# Shaping a minibinder for a Curvibacter DUF2141 protein

How can a small helical protein cover a surface where oily side chains lie among charges and exposed backbone? Burying nonpolar groups usually pays, but polar groups that lose their water need new partners. This site on the DUF2141 domain-containing protein from Curvibacter poses that problem across several strands and loops.

Target sequence: MSILQRAFRVLPAGLVSMFLGAGLAQAADLTVVVGGVTKAEGQVMVALFNDAAGFPRGKVLNGQMTPAKPGQVEVTFKDLAPGTYAVSAYQDLNSNQRLDANMVGMPTEPYGFSRDAKGQFGPPKFGDAAIQVGSEAQRIQFKLSGQ

Starting minibinder: DEHKELIKKIKKEFDKEYNKVDDEYDRMVAEVRKMFREGKISKKEEFLLLSILSPLFWMLFATRISFQFLIMQLQ

In silico complex, binder last:
Amino acid sequence: MSILQRAFRVLPAGLVSMFLGAGLAQAADLTVVVGGVTKAEGQVMVALFNDAAGFPRGKVLNGQMTPAKPGQVEVTFKDLAPGTYAVSAYQDLNSNQRLDANMVGMPTEPYGFSRDAKGQFGPPKFGDAAIQVGSEAQRIQFKLSGQ
Amino acid sequence: DEHKELIKKIKKEFDKEYNKVDDEYDRMVAEVRKMFREGKISKKEEFLLLSILSPLFWMLFATRISFQFLIMQLQ
Repeated sequence: MSILQRAFRVLPAGLVSMFLGAGLAQAADLTVVVGGVTKAEGQVMVALFNDAAGFPRGKVLNGQMTPAKPGQVEVTFKDLAPGTYAVSAYQDLNSNQRLDANMVGMPTEPYGFSRDAKGQFGPPKFGDAAIQVGSEAQRIQFKLSGQ
Repeated sequence: DEHKELIKKIKKEFDKEYNKVDDEYDRMVAEVRKMFREGKISKKEEFLLLSILSPLFWMLFATRISFQFLIMQLQ
């Protein structure tokens, strides 16, 4: 009688553990590869967005920087909830942590957006740069352009 | 402490002033697009007017992204 009651109590606990384990597989890492790095100068600044209203001029969800290397660099955003994201990058050639611009306000440093998105009259729309992050680790690539 | 409160105040004041200019840019773009939809200007005129506004967009983009990375460095 008490042995059977103990065995039945263990079954519910095992089911809860199995359910919690399945639920905990929801976050994923996003590795962003930024290509088109032609100068090994300064840093590549990578900004992550999870909201159309914030892209590309609004609040950044997260940002990473890495020393520029010829060809490409990469950064990783860890533990992202499943959802829709967009990424921007620029090369901060003089390490002043700014996107430098000329006297009329136009950027003078290389920049790019996820999916190699481009706008017609300005920056791309969030939907054109949008990537989907699921439950598995993911790797995307786009290139710096401009100039 | 006092450094964290100063950073928070700077972020709040930046967001306040930045959003004023950002909202005005959005209103200007919306008006240009509305004029095209209503047939008051041609597609070519819409393109030229948006091209005139393009430097303000890039300045807003550069200002916001630079500020956010600088603030991240102060954390």

All structures and binding changes described here are computational predictions, not experimental observations. The binder meets the target with two helices, and each candidate makes one or more changes to the running best, which is initially the starting design.

## Ala62 to Leu

How is Ala62 to Leu predicted to alter the interaction with the target?

Result: The predicted interaction is diminished. Ala62, on the binder's second helix, rests against target Leu99. With leucine there is no reliable bound arrangement, which suggests little room for a larger side chain. Alanine stays.

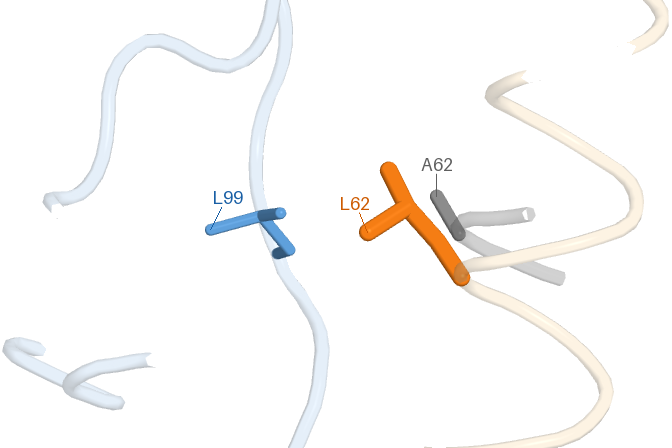
Ala62 to Leu beside target Leu99, with the old side chain gray, the new one orange and target residues blue. Only one of the repeated predictions is pictured each time, with dashes for its possible hydrogen bonds; the text follows the consensus of the predictions, so the two can differ.

## Pro55 to Leu

Is binding expected to be lost with Pro55 to Leu?

Result: Yes, predicted binding declines. Pro55, in the second helix, only grazes target Val104, Gly105 and Met106, yet the leucine variant cannot be placed with confidence. Such light contacts do not explain the loss; perhaps proline gives the helix a useful bend. Proline is kept.

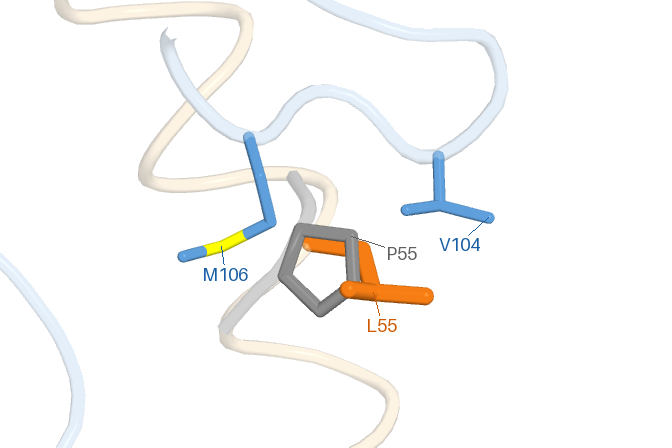
Pro55 to Leu near target Val104 and Met106.

## Ile65 to Leu

Is the Ile65 to Leu variant predicted to be a poorer binder than the running best?

Result: No, it is modelled as a better binder. From the second helix, isoleucine touches target Tyr90 and Leu99, while leucine keeps only Tyr90. The contacts leave the gain unexplained, though leucine generally suits a helix better. This candidate becomes the running best.

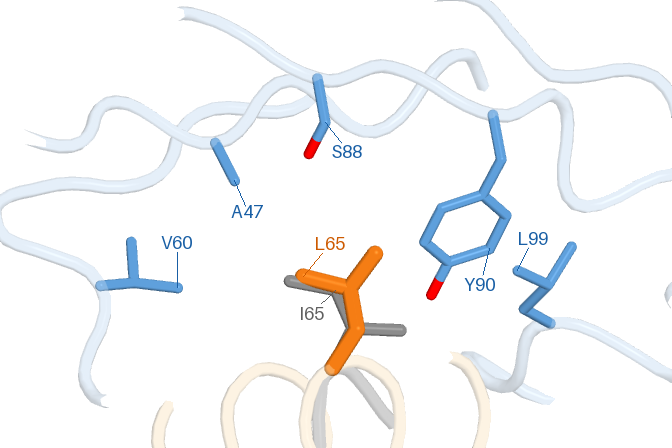
Ile65 to Leu among target Ala47, Val60, Ser88, Tyr90 and Leu99.

## Asp26 to Glu

Does Asp26 to Glu strengthen predicted binding?

Result: No, computed binding gets far weaker. Asp26, on the first helix, forms a salt bridge with Arg57 in a target loop. Glutamate keeps the charge but is one carbon longer, and no convincing complex emerges. Reach may therefore matter as well as charge. Aspartate remains.

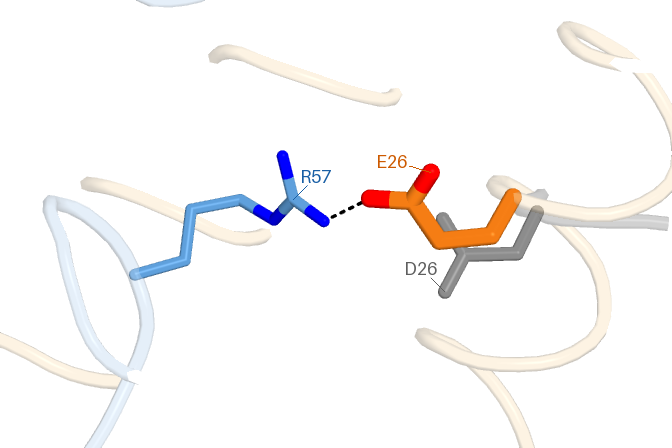
Asp26 to Glu beside target Arg57.

## Ala62 to Thr and Phe69 to Leu

Up, down or flat: where does predicted binding go after this pair?

Result: Far down in the prediction. Binder Ala62 meets target Leu99, and binder Phe69, further along the second helix, covers target strand residues Met45, Val46, Ala47, Gly63 and Tyr90. Enlarging one and shrinking the other leaves the placement uncertain, with neither change separately accountable. Both are dropped.

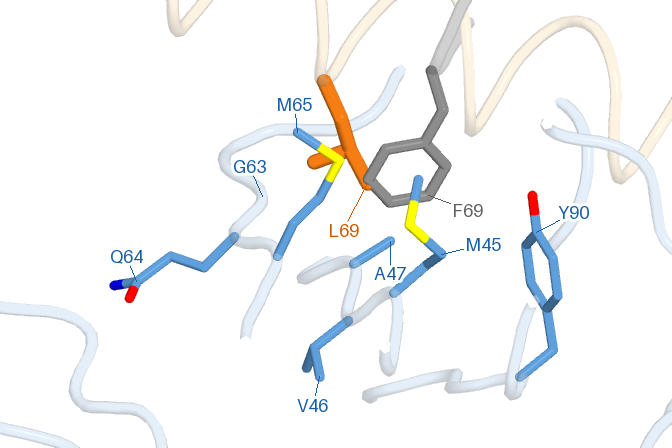
Phe69 to Leu near target Met45, Ala47, Gly63 and Tyr90.

## Phe61 to Arg and Arg64 to Lys

How do these two changes alter the modelled interaction?

Result: The modelled interaction is greatly diminished. In the second helix, Phe61 nestles among target Pro56, Leu99, Phe113 and Pro123, while binder Arg64 hydrogen-bonds to the backbone of target Arg57. The variant has no dependable fit and is set aside. Burying a charge could be costly, as could losing arginine's hydrogen-bonding geometry.

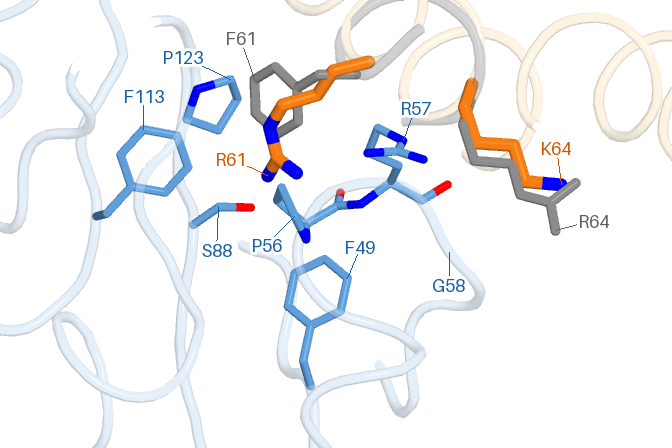
Phe61 to Arg and Arg64 to Lys, laid onto the earlier design's pose, near target Pro56, Arg57 and Phe113.

## Asp26 to Asn, Met59 to Thr, Leu65 to Trp and Gln73 to Arg

Is predicted binding lost with these four changes?

Result: Yes, it is expected to decline sharply. Asparagine removes a charge paired with target Arg57, and tryptophan adds bulk where leucine meets target Tyr90. Binder Met59 only brushes target Gly105, while binder Gln73 lies against target Met65 and Gln97. The new complex is too uncertain to reveal a cause, and nothing carries forward.

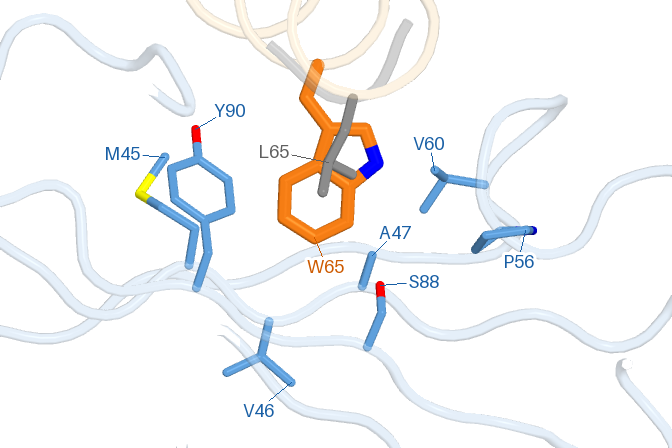
Leu65 to Trp among target Met45, Ala47, Val60 and Tyr90.

## Asp22 to Glu and Trp58 to Met

Is this variant expected to be a poorer binder than the running best?

Result: Yes, a far poorer one by prediction. Asp22 on the first helix pairs with target Arg57. Trp58 on the second spreads over target Met106, Pro107, Tyr111, Gly122 and Pro123. The variant finds no clear seat, possibly because methionine cannot replace the broad ring, though the longer acid may contribute. Neither change is kept.

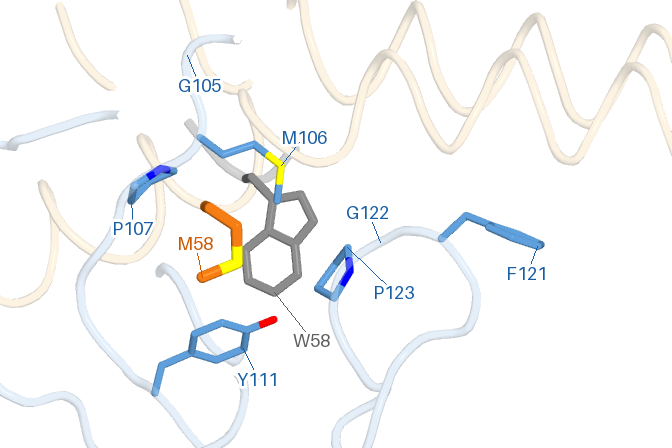
Trp58 to Met near target Met106, Pro107, Tyr111 and Pro123.

## Phe57 to Glu

Does Phe57 to Glu strengthen modelled binding?

Result: Yes, it is predicted to strengthen binding. Phe57, on the binder's second helix, lies against target Pro56, Arg57, Phe121, Gly122 and Pro123. Glutamate still touches target Arg57 and Pro123 and adds a salt bridge to that arginine, suggesting that a polar partner suits this spot. Binder Trp58 also gains a hydrogen bond to the backbone of target Phe121. Glu57 joins the running best.

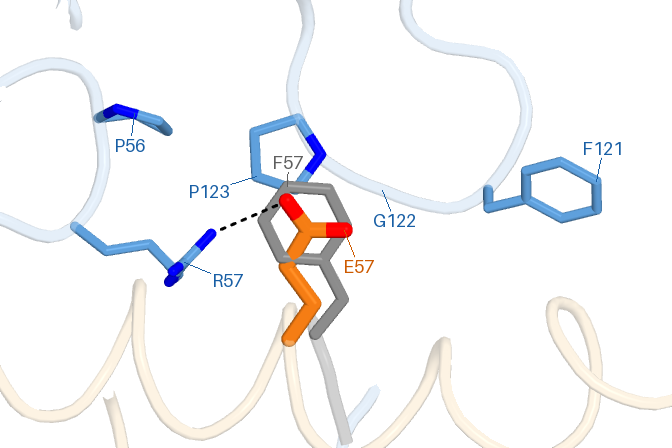
Binder Phe57 to Glu beside target Pro56, Arg57, Phe121 and Pro123.

## Phe69 to Leu

Is computed binding up, down or flat after Phe69 to Leu alone?

Result: Down, by a large predicted margin. Leucine holds on to target Met45 and Ala47 but loses the ring's contacts with target Val46, Gly63, Met65 and Tyr90. Binder Met72 also leaves target Gly63. New hydrogen bonds from binder Gln68 to the target backbone apparently cannot make up for the poorer coverage. Phenylalanine stays.

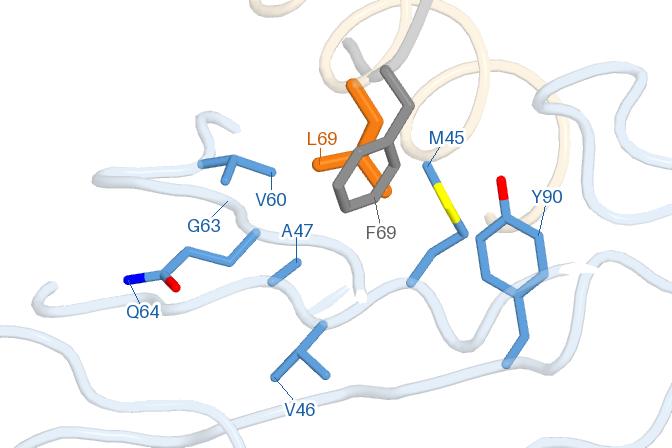
Phe69 to Leu with target Met45, Val46, Ala47, Gly63 and Tyr90.

## Glu57 to Ile, Trp58 to Gln, Phe61 to Tyr and Phe69 to Gln

What do these four changes do to the predicted interaction?

Result: The predicted interaction is much diminished, with no trustworthy bound structure. Isoleucine cannot keep the salt bridge to target Arg57, and glutamines replace rings that cover largely nonpolar patches. Either could hurt, and the effect of tyrosine's added hydroxyl cannot be separated. The running best stands.

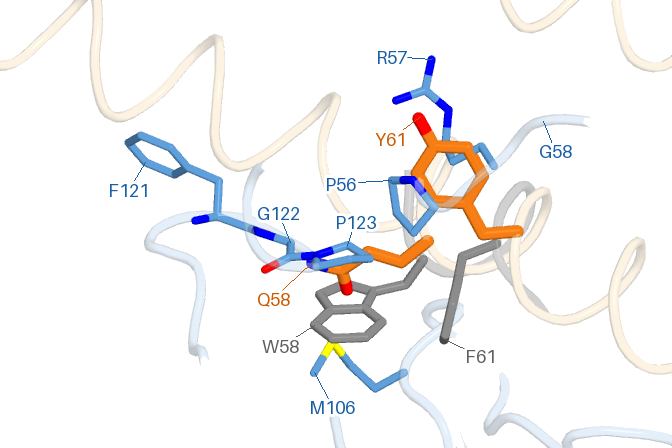
Trp58 to Gln and Phe61 to Tyr, laid onto the earlier design's pose, near target Pro56, Met106 and Pro123.

## Asp15 to Gln, Trp58 to Leu, Arg64 to Glu and Leu70 to Ala

Is modelled binding lost with this set?

Result: Yes, predicted binding falls steeply. Asp15 on the first helix skims target Lys59, and Leu70 on the second touches target Gln97 and Arg98. The candidate also gives up the Trp58 ring and reverses the charge at binder position 64, beside the target's Arg57 loop. Its placement is unresolved and the blame cannot be divided. It is discarded.

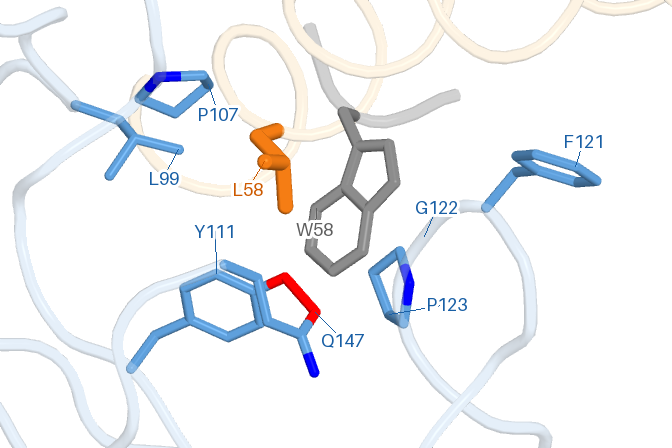
Trp58 to Leu near target Pro107, Tyr111, Phe121 and Pro123.

## Phe61 to Leu and Phe69 to Leu

Is the double leucine variant computed to be a poorer binder?

Result: Yes, it is predicted to be far poorer, and it settles on no firm pose. The binder loses its rings against target Phe113 and Tyr90, respectively. Phe69 to Leu is already very costly alone, so this says little about leucine at position 61. Both rings remain.

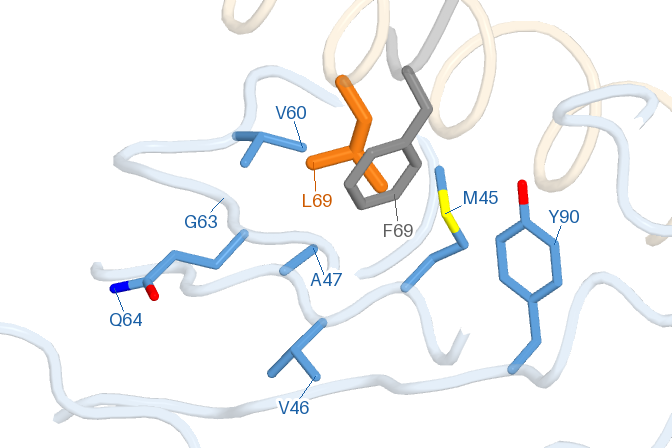
Phe69 to Leu beside target Met45, Ala47, Val60 and Tyr90.

## Phe61 to Tyr and Gln68 to Glu

Does this pair strengthen predicted binding?

Result: Yes, modelled binding strengthens. Tyr61 keeps the ring's nonpolar contacts and hydrogen-bonds to target Ser88. Glu68, on the second helix, retains target Val60 and now also touches target Lys59, whose positive charge may welcome an acid. A backbone hydrogen bond appears between binder Met59 and target Gly105. Either change could supply the gain, and both enter the running best.

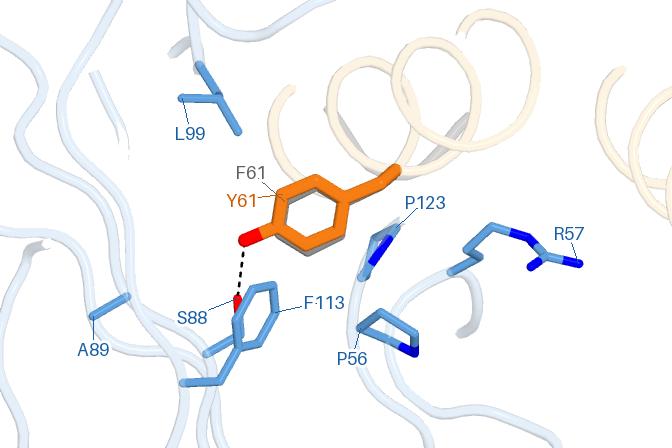
Phe61 to Tyr among target Pro56, Ser88, Leu99 and Phe113.

## Glu57 to Asn, Tyr61 to Phe, Leu65 to Ile and Gln73 to Val

Up, down or flat: how does expected binding move after these four changes?

Result: Up, according to the prediction. Binder Asn57 trades the salt bridge for hydrogen bonds to target Arg57 and the backbone of target Phe121. Phe61 gives up the hydrogen bond to target Ser88, Ile65 regains target Leu99, and Val73 keeps glutamine's contacts with target Met65 and Gln97. No single change earns the credit, and all four carry forward.

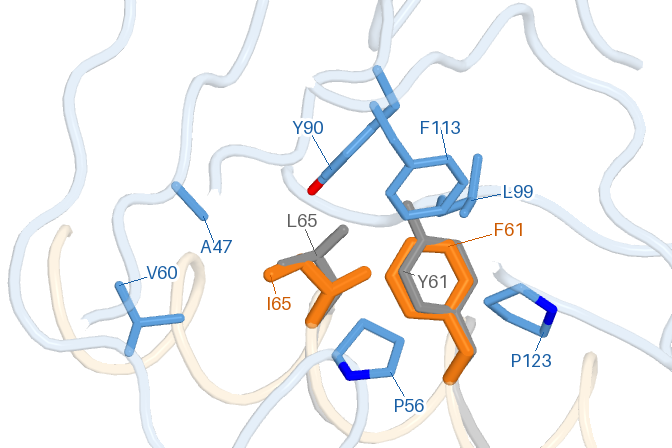
Tyr61 to Phe and Leu65 to Ile near target Pro56, Tyr90, Leu99 and Phe113.

## Leu70 to Ile

How does Leu70 to Ile alter the computed interaction?

Result: It leaves the predicted interaction essentially unaltered. Leucine now only grazes target Gln97, and isoleucine sits just as lightly by target Asn96, Gln97 and Arg98, which may explain the tolerance. A salt bridge from binder Asp15 to target Lys59 disappears without evident cost. The running best keeps leucine.

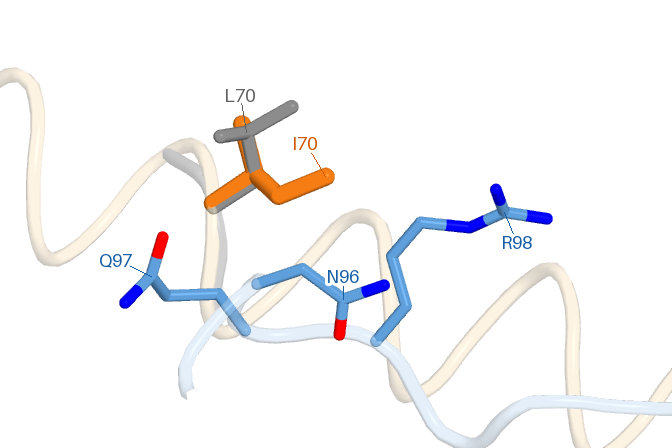
Leu70 to Ile beside target Asn96, Gln97 and Arg98.

## Ile65 to Tyr

Is predicted binding lost with Ile65 to Tyr?

Result: Yes, it is computed to decline greatly. Isoleucine touches target Tyr90 and Leu99. Tyrosine leaves Leu99, reaches target Ala47 and hydrogen-bonds to target Ser88 and the Met45 backbone. However, binder Phe61 loses target Ser88, and binder Phe69 loses target Tyr90. The larger ring seems to make its contacts at its neighbours' expense. Isoleucine stays.

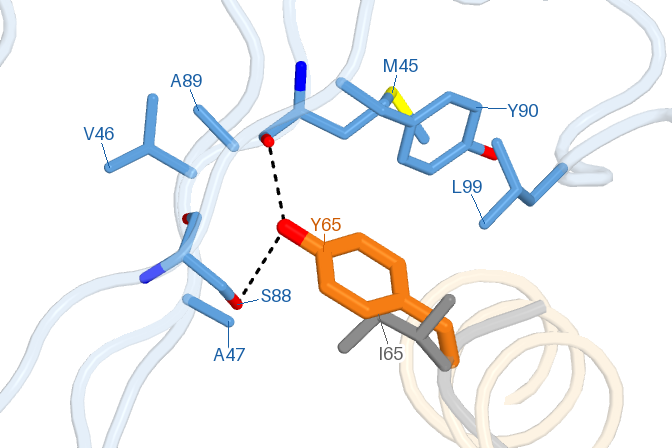
Ile65 to Tyr among target Met45, Ala47, Ser88 and Tyr90.

## Asp22 to Leu

Is the Asp22 to Leu variant predicted to be a poorer binder than the running best?

Result: No, it is modelled as roughly equivalent. Leucine replaces the salt bridge with packing against the same target Arg57. Binder Tyr18 gains packing on that arginine while binder Tyr25 and Leu60 lose it. The charge at position 22 appears dispensable, perhaps because binder Asp26 still supplies an acid. The running best is unchanged.

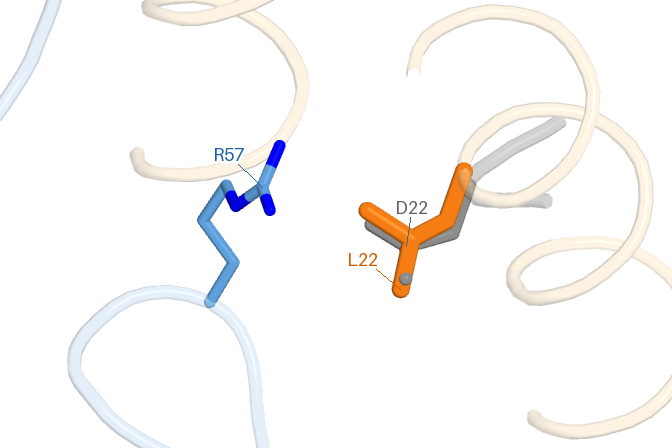
Asp22 to Leu beside target Arg57.

## The overall best design

The best design is the candidate combining Glu57 to Asn, Tyr61 to Phe, Leu65 to Ile and Gln73 to Val, and it is predicted to bind far better than the start. Because positions 61 and 65 return to their original residues, its net changes are Phe57 to Asn, Gln68 to Glu and Gln73 to Val.

Final sequence: DEHKELIKKIKKEFDKEYNKVDDEYDRMVAEVRKMFREGKISKKEEFLLLSILSPLNWMLFATRISFEFLIMVLQ

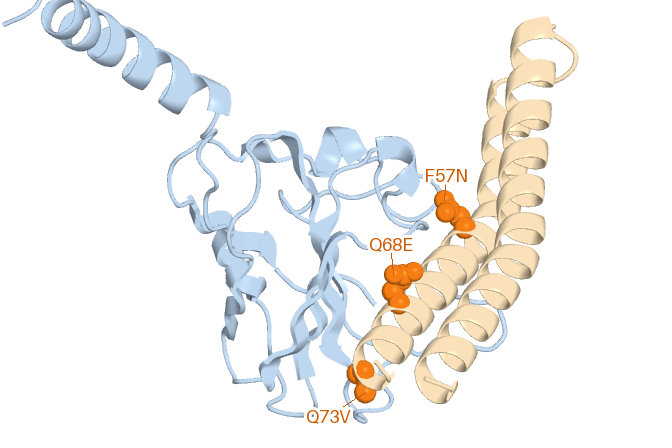
The whole final complex, with the target pale blue, the binder pale orange and side chains that differ from the start as orange spheres.

## What this target wants from a binder

The predictions favor an aromatic face on the binder's second helix: Trp58 against the target's Met106 and Pro123 loops, Phe or Tyr at 61 beside target Phe113, and Phe69 across the target's strands. The evidence is clearest for Phe69, since the other two change only in groups. Between these rings, the binder does best with a small Ala62 and a medium aliphatic residue, Leu or Ile, at 65.

Around target Arg57, the predictions favor a short acid at binder position 26 and a polar partner, Glu or Asn, at 57, while binder Arg64 bonds to the target backbone. Position 22 accepts Asp or Leu, and 70 accepts Leu or Ile. Binder Glu68 and Val73 belong to favorable combinations, but their separate worth is unknown.

The changes to avoid, as far as predicted binding shows, are replacing the binder's rings with smaller or charged side chains, crowding positions 62 and 65, lengthening Asp26 and exchanging Pro55 for leucine.